Student: The target is a DUF1508 domain-containing protein from Chryseobacterium, with this sequence: MAKYIIRKSFDGKYWWVLIAPNGDNLLTSDAYTSKEGCLNGVQTSKESLKDSNFKMLMTARKYEPYFTQIADNYQILARSEIYPAAYARDAATDTVKNYAADAVIEDLS

The starting binder is an antibody Fv, numbered sequentially along each chain: VH: EVKLLESGGGLVQPGGSLKLSCAASGFTSKFFTMNWVRQAPGKGLEWIGEIDRDGTEINYTPSLKDKFIISRDNAKNTLYLQMIKVRSEDTALYYCVRLDDMVQAFDSWGQGTLVTVSA VL: QAVVTQESALTTSPGETVTLTCRSSTGAVTEDQNANWVQEKPDHLFTGLIGGTDFRLPGVPARFSGSLIGDKAALTITGAQTEDEAIYFCALSTREADVFGGGTKLTVL

Structure prediction before any mutation:
């Protein structure tokens, strides 16, 4: 089962990660000033699962594949890990689409 | 609200050195690649270089590599540009620019600090 | 050393569609070059518009869009407004650096 984990950083900001059933980190959010905002971000992430909600990217200098999740209003939600190949990045987006909607929320903040 | 505030500009003699600062607020700078960009009078923009989130990878425009040192202090949310042996062509507004590598975008620009190199 | 070339000036009228282009001396512009578009208004006021070729930044009017057209990156303003009169810079990533074009002065009459 996939899960969203809510964390609180040292500076008091909140952020979430989406963890795959196998334990891999799929997405890491930007920081939020409140837990309510962070939980709203999780809900938006669960709702942003169309192909248009994922932008496939490469790092500029090393050409390393990653992706981002983007809401319908173009709000940037989260960034993936760096993958060793574009096919692995693309497969990870499928994992998000398949598991995020039903992921449980674990509040470790 | 994201803000980038450059400082440390001023008048400097040719051959001198100068250290510019960029104070970041409204975000945690250690999550972003930071950049320096300059604009000489009447000219376009020139990318100077970048420093990654934790300061371990620093890249420069090749022709500028020996003229500048970029560093950052994430505990202070501050970016630095050390200028070395300045010349008259280094007269410019110097901008601090945030790159959002979630979408590879230069999304926030400071107001610039003016460096004037004059004998 | 890559050279990035833009039109020096373009004139349009309110309500018209105008396209600015961004060309690389090293060949066709690709998605890996992460084309950026930045607007400069008087008093050296810079605003990011587009990153990653086609991602419109939050708060940027929907009339701005980024794309690849043929061998070039392009910024299209659909239904230009008088406040769009500005200088527009593109930047392209290489393996070594980001390189700005010379800027396009857009006049809206």
């Amino acid at each position: 089962m996939a899960k969203y984990i809510i964390r609180k950083s040292f500076d008091g900001k909140y952020w979430w990660v989406l963890i795959a059933p196998n334990g891999d980190n799929l997405l890491t959010s930007d920081a939020y000033t409140s837990k309510e905002g962070c939980l709203n971000g999780v809900q938006t992430s669960k709702e942003s699962l169309k192909d248009s909600n994922f932008k496939m990217l490469m790092t500029a200098r090393k050409y390393e594949p990653y992706f981002t999740q983007i809401a319908d209003n173009y709000q940037i939600l989260a960034r993936s890990e760096i993958y060793p190949a574009a096919y692995a990045r693309d497969a990870a987006t499928d994992t998000v689409k398949n598991y995020a909607a039903d992921a449980v929320i674990e509040d470790l903040s | 609200e994201v803000k980038l505030l450059e400082s440390g500009g001023g008048l400097v003699q040719p051959g001198g050195s100068l250290k510019l600062s960029c104070a970041a607020s409204g975000f945690t700078s250690k999550f972003f690649t930071m950049n320096w960009v300059r604009q000489a009078p009447g000219k376009g923009l020139e990318w100077i270089g970048e420093i990654d989130r934790d300061g371990t990878e620093i890249n420069y425009t090749p022709s500028l590599k020996d003229k500048f040192i970029i560093s950052r202090d994430n505990a202070k949310n501050t970016l630095y540009l050390q200028m070395i042996k300045v010349r008259s062509e280094d007269t410019a507004l110097y901008y601090c620019v945030r790159l959002d590598d979630m979408v590879q975008a230069f999304d926030s620009w400071g107001q610039g600090t003016l460096v004037t190199v004059s004998a | 050393q890559a050279v990035v070339t833009q039109e020096s000036a373009l004139t349009t009228s309110p309500g018209e569609t105008v396209t600015l282009t961004c060309r690389s001396s090293t060949g066709a512009v690709t998605e890996d070059q992460n084309a950026n578009w930045v607007q400069e208004k008087p008093d050296h006021l810079f605003t990011g518009l587009i990153g990653g070729t086609d991602f419109r930044l939050p708060g940027v009017p929907a009339r701005f869009s980024g794309s690849l057209i043929g061998d070039k990156a392009a910024l299209t303003i659909t239904g230009a407004q008088t406040e769009d009169e500005a200088i527009y810079f593109c930047a392209l990533s290489t393996r070594e650096a980001d390189v700005f074009g010379g800027g396009t002065k857009l006049t809206v009459l």

Tutor: All structures and binding changes here are computed predictions, not laboratory measurements.

Student: How does tyrosine in place of heavy-chain Glu50 change binding?

Tutor: It is predicted to erode binding severely. Glu50, in CDR-H2, forms a salt bridge with Arg61 on a target loop. With tyrosine, no reliable complex emerges. A bulky, neutral ring cannot supply that charge pairing, which probably explains the loss. The starting design remains the parent.

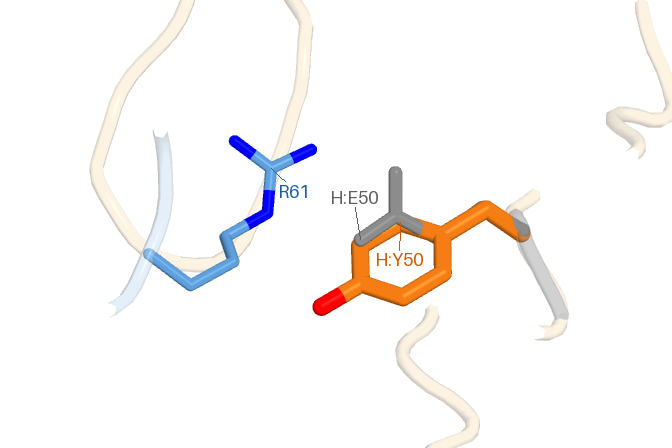
Tyrosine in place of heavy-chain Glu50, overlaid on the parent's pose by target Arg61, with the old side chain gray, the new one orange and the target blue. Here and below, any dashes link polar atoms that lie close in one sampled model; only those that persist from model to model count as bonds in the text.

Student: With tyrosine in place of light-chain Asn34, does the design bind better or worse than the parent?

Tutor: Worse, by prediction. Asn34 in CDR-L1 only grazes target Met58 and Ala60, yet the mutant cannot be placed on the target with confidence. Perhaps there is too little room for a ring. Asn34 stays.

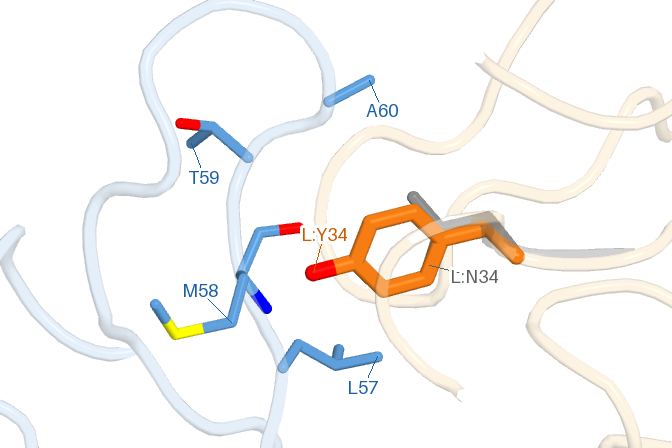
Tyrosine in place of light-chain Asn34, overlaid on the parent's pose beside target Leu57 through Ala60.

Student: What is the impact of lysine in place of light-chain Arg56, together with histidine in place of light-chain Arg95?

Tutor: Predicted binding strength falls sharply. In the parent, Arg56 in CDR-L2 brushes target Tyr74, while Arg95 in CDR-L3 rests against target Tyr63. The mutant has no dependable pose. Losing arginine's long reach to Tyr63 is a plausible cause, but the mutations cannot be judged separately. Neither is kept.

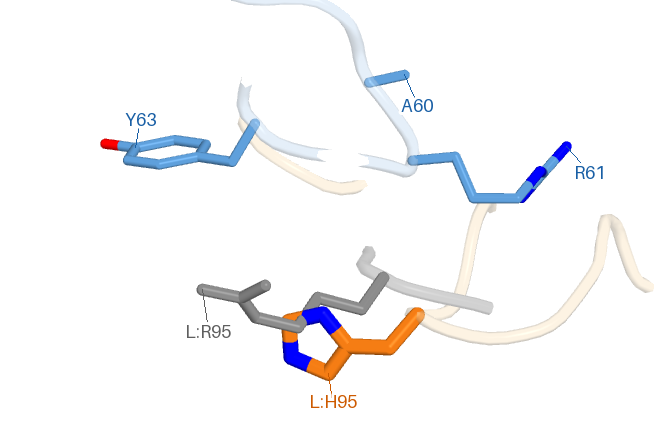
Histidine in place of light-chain Arg95, with target Ala60, Arg61 and Tyr63.

Student: With isoleucine in place of light-chain Asp32, does the design bind more tightly than the parent?

Tutor: Yes, it is predicted to. Both residues lie against target Tyr63 from CDR-L1, so the partner is unchanged. A hydrocarbon side chain probably suits that aromatic ring better than a carboxylate, which is costly to shield from water. This design becomes the parent.

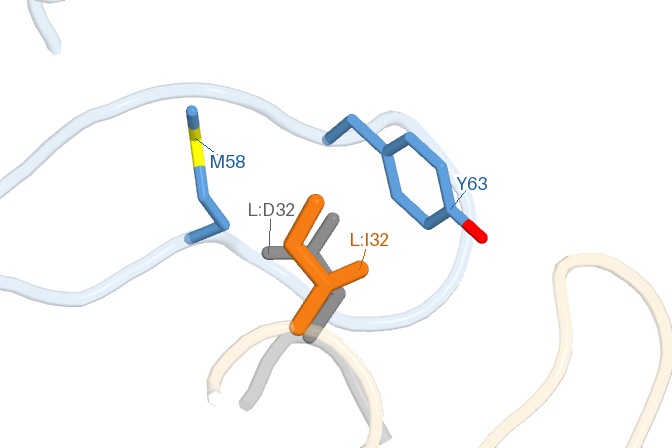
Isoleucine in place of light-chain Asp32, with target Met58 and Tyr63.

Student: Is it harmful or helpful to have tyrosine in place of heavy-chain Glu57 and methionine in place of heavy-chain Val103?

Tutor: Harmful, the predictions suggest. Glu57 in CDR-H2 skims target Lys62, and tyrosine skims target Arg61 instead. Val103 in CDR-H3 nestles against target Ile76, whereas methionine finds no lasting partner.

The binder also shifts. Light-chain Glu31 gains a salt bridge to target Lys55, but heavy-chain Asp101 and Met102 lose their backbone hydrogen bonds to target Tyr66 and Thr68. Unseating CDR-H3 seems to outweigh the new charge pair, whichever mutation causes it. The parent stands.

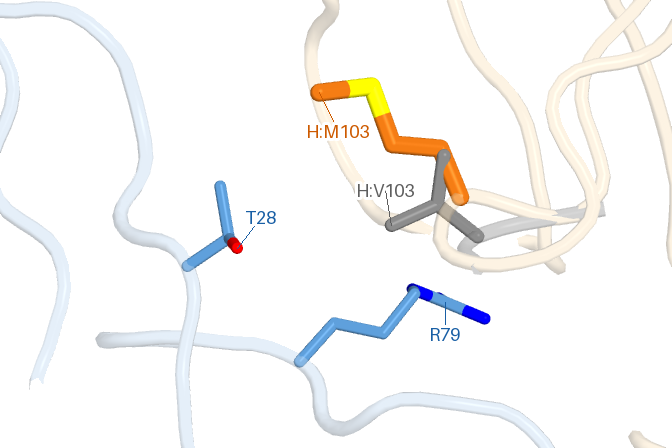
Methionine in place of heavy-chain Val103, with the parent overlaid on the new pose near target Thr28 and Arg79.

Student: Is affinity gained or lost with phenylalanine in place of light-chain Ile32 and leucine in place of light-chain Gly52?

Tutor: The design loses predicted affinity. Phenylalanine keeps only a glancing contact with target Tyr63. In CDR-L2, leucine meets target Leu57 but gives up glycine's backbone hydrogen bond to target Lys55. Heavy-chain Met102 gains contact with target Asp30, apparently without compensating. Either larger side chain could be spoiling the fit, and both are dropped.

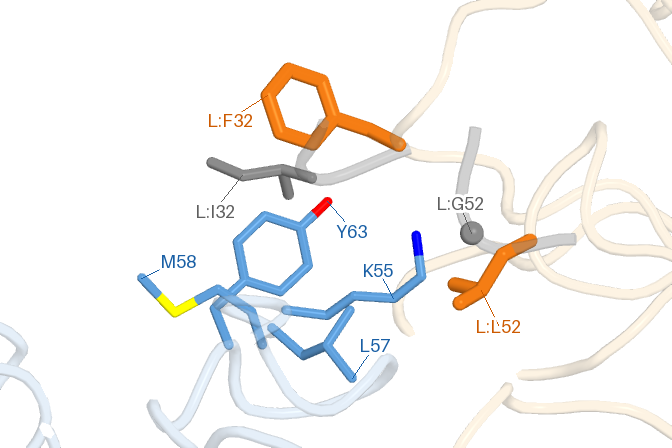
Phenylalanine in place of light-chain Ile32 and leucine in place of light-chain Gly52, with target Lys55, Leu57, Met58 and Tyr63.

Student: What does leucine in place of heavy-chain Glu50 do to binding?

Tutor: It badly erodes predicted binding. The salt bridge to target Arg61 is gone, and again no convincing complex forms. Leucine is much closer to glutamate in size than tyrosine is, so the missing charge looks more important than bulk. Glu50 stays.

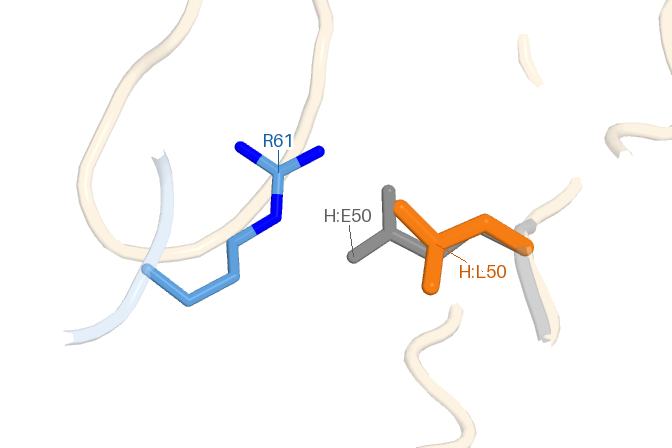
Leucine in place of heavy-chain Glu50, overlaid on the parent's pose by target Arg61.

Student: Does the design with valine in place of heavy-chain Met102 hold the target better or worse?

Tutor: Far worse, as modelled. Met102 reaches from CDR-H3 across target Ile76, Ala78 and Arg79, and makes a backbone hydrogen bond to target Thr68. Valine touches Thr68, Ile76 and Arg79 but loses Ala78 and the hydrogen bond. Light-chain Phe55 also trades target Lys55 for Tyr74. A short, branched side chain seems unable to fill this site, so the parent is unchanged.

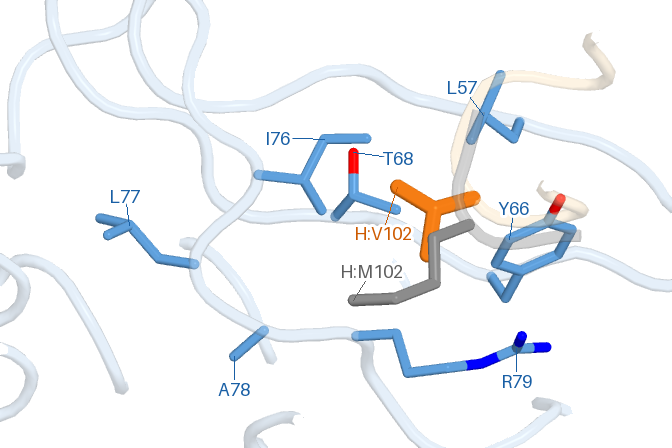
Valine in place of heavy-chain Met102, with target Tyr66, Thr68, Ile76, Ala78 and Arg79.

Student: How is binding strength affected by leucine in place of heavy-chain Asp101 plus glycine in place of light-chain Ser93?

Tutor: Computed binding strength increases greatly. Leucine preserves the backbone hydrogen bond to target Tyr66. In CDR-L3, serine lightly touches target Ala60 and Arg61, and glycine lightly touches Arg61 and Tyr63. Elsewhere, heavy-chain Ser29 and Lys30 gain hydrogen bonds to target Asp30, and heavy-chain Met102 now presses against target Thr68.

Shedding a charge beside an aromatic ring may help, as may a more flexible CDR-L3, but neither mutation can take the credit alone. Both pass into the new parent.

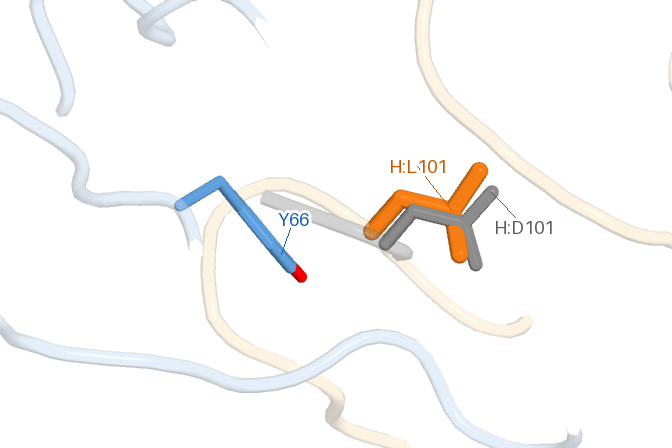
Leucine in place of heavy-chain Asp101, with target Tyr66.

Student: Does proline in place of heavy-chain Glu50 give tighter binding than the parent?

Tutor: No, looser binding is expected. Proline holds no stable contact where glutamate pairs with target Arg61. Heavy-chain Lys30 also loses its bond to target Asp30, and heavy-chain Met102 its packing against target Thr68. Like tyrosine and leucine, proline lacks the negative charge this spot appears to need. It is set aside.

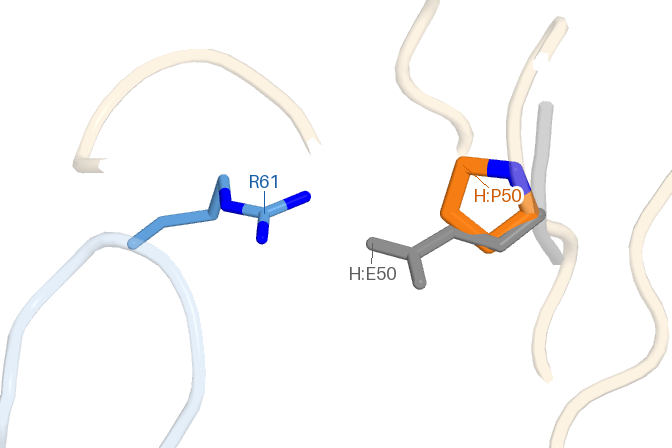
Proline in place of heavy-chain Glu50, with target Arg61.

Student: Is leucine in place of light-chain Ile32 harmful or helpful?

Tutor: Apparently neither, as predicted binding is about level. In the current parent, isoleucine sits against target Met58 and Tyr63, and leucine does likewise. Heavy-chain Met102's packing against target Thr68 and light-chain Arg95's backbone hydrogen bond to Tyr63 disappear at no evident cost. Either aliphatic shape seems acceptable, and isoleucine stays.

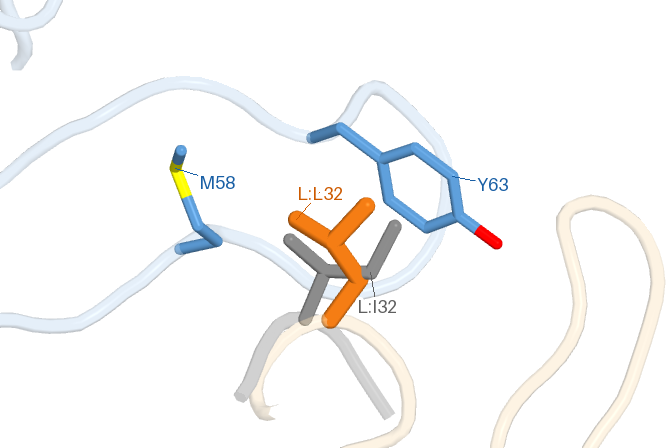
Leucine in place of light-chain Ile32, with target Met58 and Tyr63.

Student: Does histidine in place of light-chain Asp54 gain or lose affinity?

Tutor: It loses a great deal of predicted affinity. Asp54 in CDR-L2 forms a salt bridge with target Lys55, while histidine, usually neutral, makes no persistent contact. The heavy chain also loses its hydrogen bonds to target Asp30 and its packing against target Thr68. This charge pair may help seat the whole binder, and Asp54 is retained.

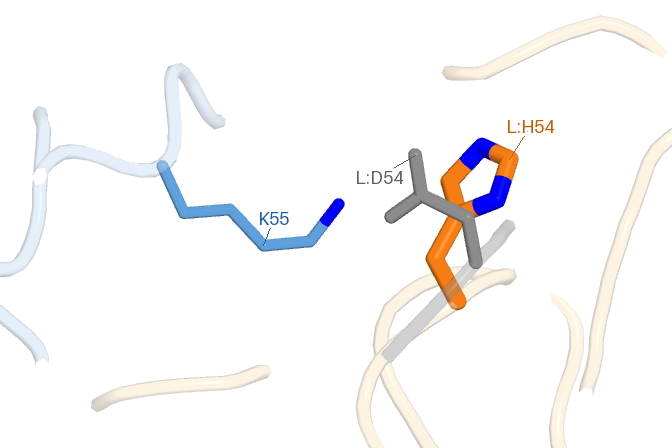
Histidine in place of light-chain Asp54, with target Lys55.

Student: How does binding change with tyrosine in place of heavy-chain Lys30 and asparagine in place of light-chain Gly51?

Tutor: The pair is predicted to erode it heavily. In CDR-H1, tyrosine trades lysine's backbone hydrogen bond to target Asp30 for hydrogen bonds to target Ser9 and Asp11 and packing against target Ala31. Heavy-chain Thr28 also bonds to Ala31, backbone to backbone.

However, asparagine loses the faint contact that Gly51, a framework residue, has with target Lys55. Neighboring light-chain Gly52 loses its hydrogen bond to that lysine, and heavy-chain Met102 its packing against target Thr68. Crowding near Lys55 may outweigh the gains, though the effects cannot be separated. Neither mutation is adopted.

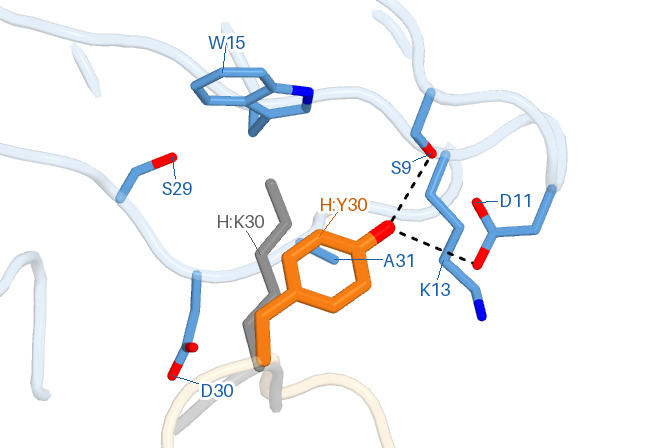
Tyrosine in place of heavy-chain Lys30, with target Ser9, Asp11, Asp30 and Ala31.

Student: With glutamate in place of heavy-chain Phe31, does the design bind the target better or worse than the parent?

Tutor: Neither, as modelled binding looks about equal. Phe31 in CDR-H1 leans on target Thr28 and Arg79. Glutamate keeps only Arg79, without forming a salt bridge. The backbone hydrogen bonds from heavy-chain Lys30 to target Asp30 and from light-chain Arg95 to target Tyr63 also lapse. This position seems tolerant, and the parent keeps phenylalanine.

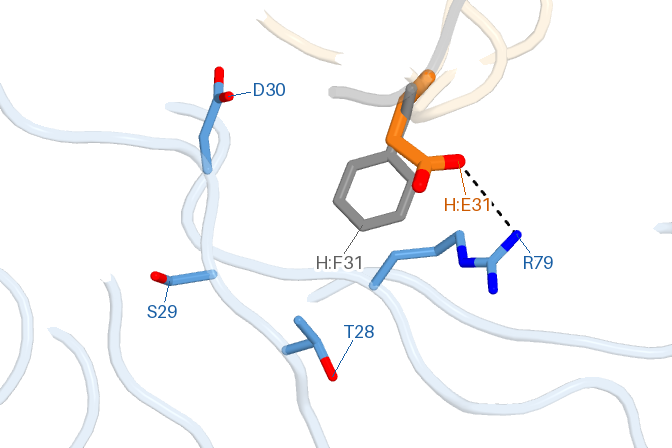
Glutamate in place of heavy-chain Phe31, with target Thr28, Ser29, Asp30 and Arg79.

Student: What is the impact of aspartate in place of light-chain Gly93 with proline in place of light-chain Ala97?

Tutor: Expected binding strength drops steeply. Gly93 just reaches target Arg61 and Tyr63, and Ala97 makes a backbone hydrogen bond to Arg61. The mutant yields no trustworthy pose. Proline restricts the backbone and aspartate adds bulk and charge, so either might distort CDR-L3 around that arginine. The parent stands.

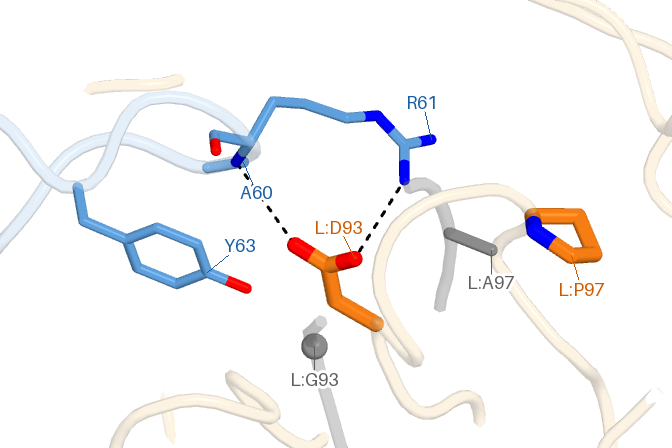
Aspartate in place of light-chain Gly93 and proline in place of light-chain Ala97, with target Ala60, Arg61 and Tyr63.

Student: Does the design with phenylalanine in place of heavy-chain Met102 bind more tightly?

Tutor: Yes, by prediction. Phenylalanine keeps methionine's backbone hydrogen bond to target Thr68 and its packing against target Thr68, Ile76, Ala78 and Arg79, and it also reaches target Asp30. Heavy-chain Ser29 and Lys30 lose their hydrogen bonds to Asp30, and light-chain Arg95 its bond to target Tyr63. The broad ring probably fills the site well enough to outweigh those losses, consistent with valine's poor showing. The mutation is kept.

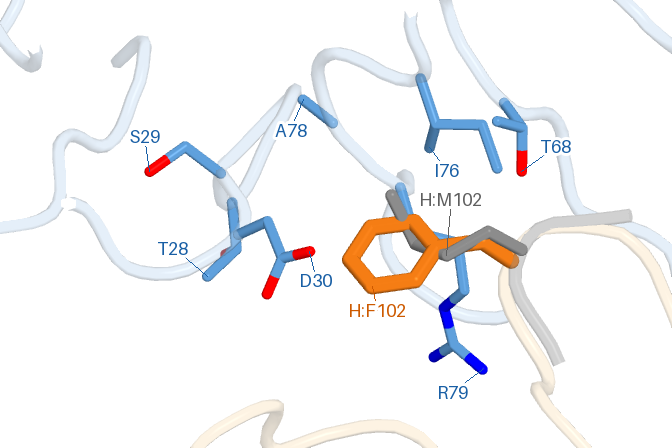
Phenylalanine in place of heavy-chain Met102, with target Asp30, Thr68, Ile76, Ala78 and Arg79.

Student: Which design is best overall?

Tutor: That one, with heavy-chain Leu101 and Phe102 and light-chain Ile32 and Gly93. It has a confidently modelled interface and is predicted to bind far better than the starting design. Its sequence is: VH: EVKLLESGGGLVQPGGSLKLSCAASGFTSKFFTMNWVRQAPGKGLEWIGEIDRDGTEINYTPSLKDKFIISRDNAKNTLYLQMIKVRSEDTALYYCVRLDLFVQAFDSWGQGTLVTVSA VL: QAVVTQESALTTSPGETVTLTCRSSTGAVTEIQNANWVQEKPDHLFTGLIGGTDFRLPGVPARFSGSLIGDKAALTITGAQTEDEAIYFCALGTREADVFGGGTKLTVL

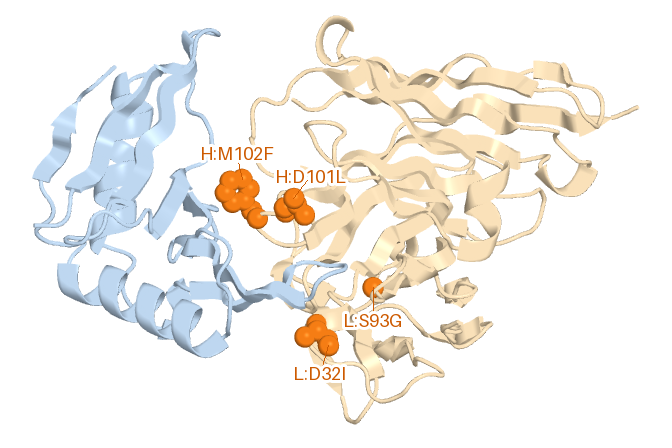
The final complex, with the target pale blue, the binder pale orange and side chains that differ from the start as orange spheres.

Student: What does this target want from a binder?

Tutor: The predictions favor acidic partners for two of its basic residues. Target Arg61 pairs with heavy-chain Glu50 and light-chain Asp98, and takes backbone hydrogen bonds from light-chain Thr94 and Ala97. Target Lys55 pairs with light-chain Asp54, supported by light-chain Gly52 and Phe55.

They also favor a large hydrophobic side chain at heavy-chain 102, against target Thr68, Ile76, Ala78 and Arg79, with CDR-H3 hydrogen-bonded to target Tyr66 and Thr68. Isoleucine or leucine suits light-chain 32, beside target Met58 and Tyr63. Heavy-chain Leu101 and light-chain Gly93 are favored as a pair.

They argue against removing the charge at heavy-chain 50 or light-chain 54, shrinking heavy-chain 102, or placing tyrosine at light-chain 34. Less certainly, since these mutations come in pairs, they discourage enlarging light-chain Gly51 or Gly52, replacing heavy-chain Val103, or disturbing CDR-L3 around target Arg61.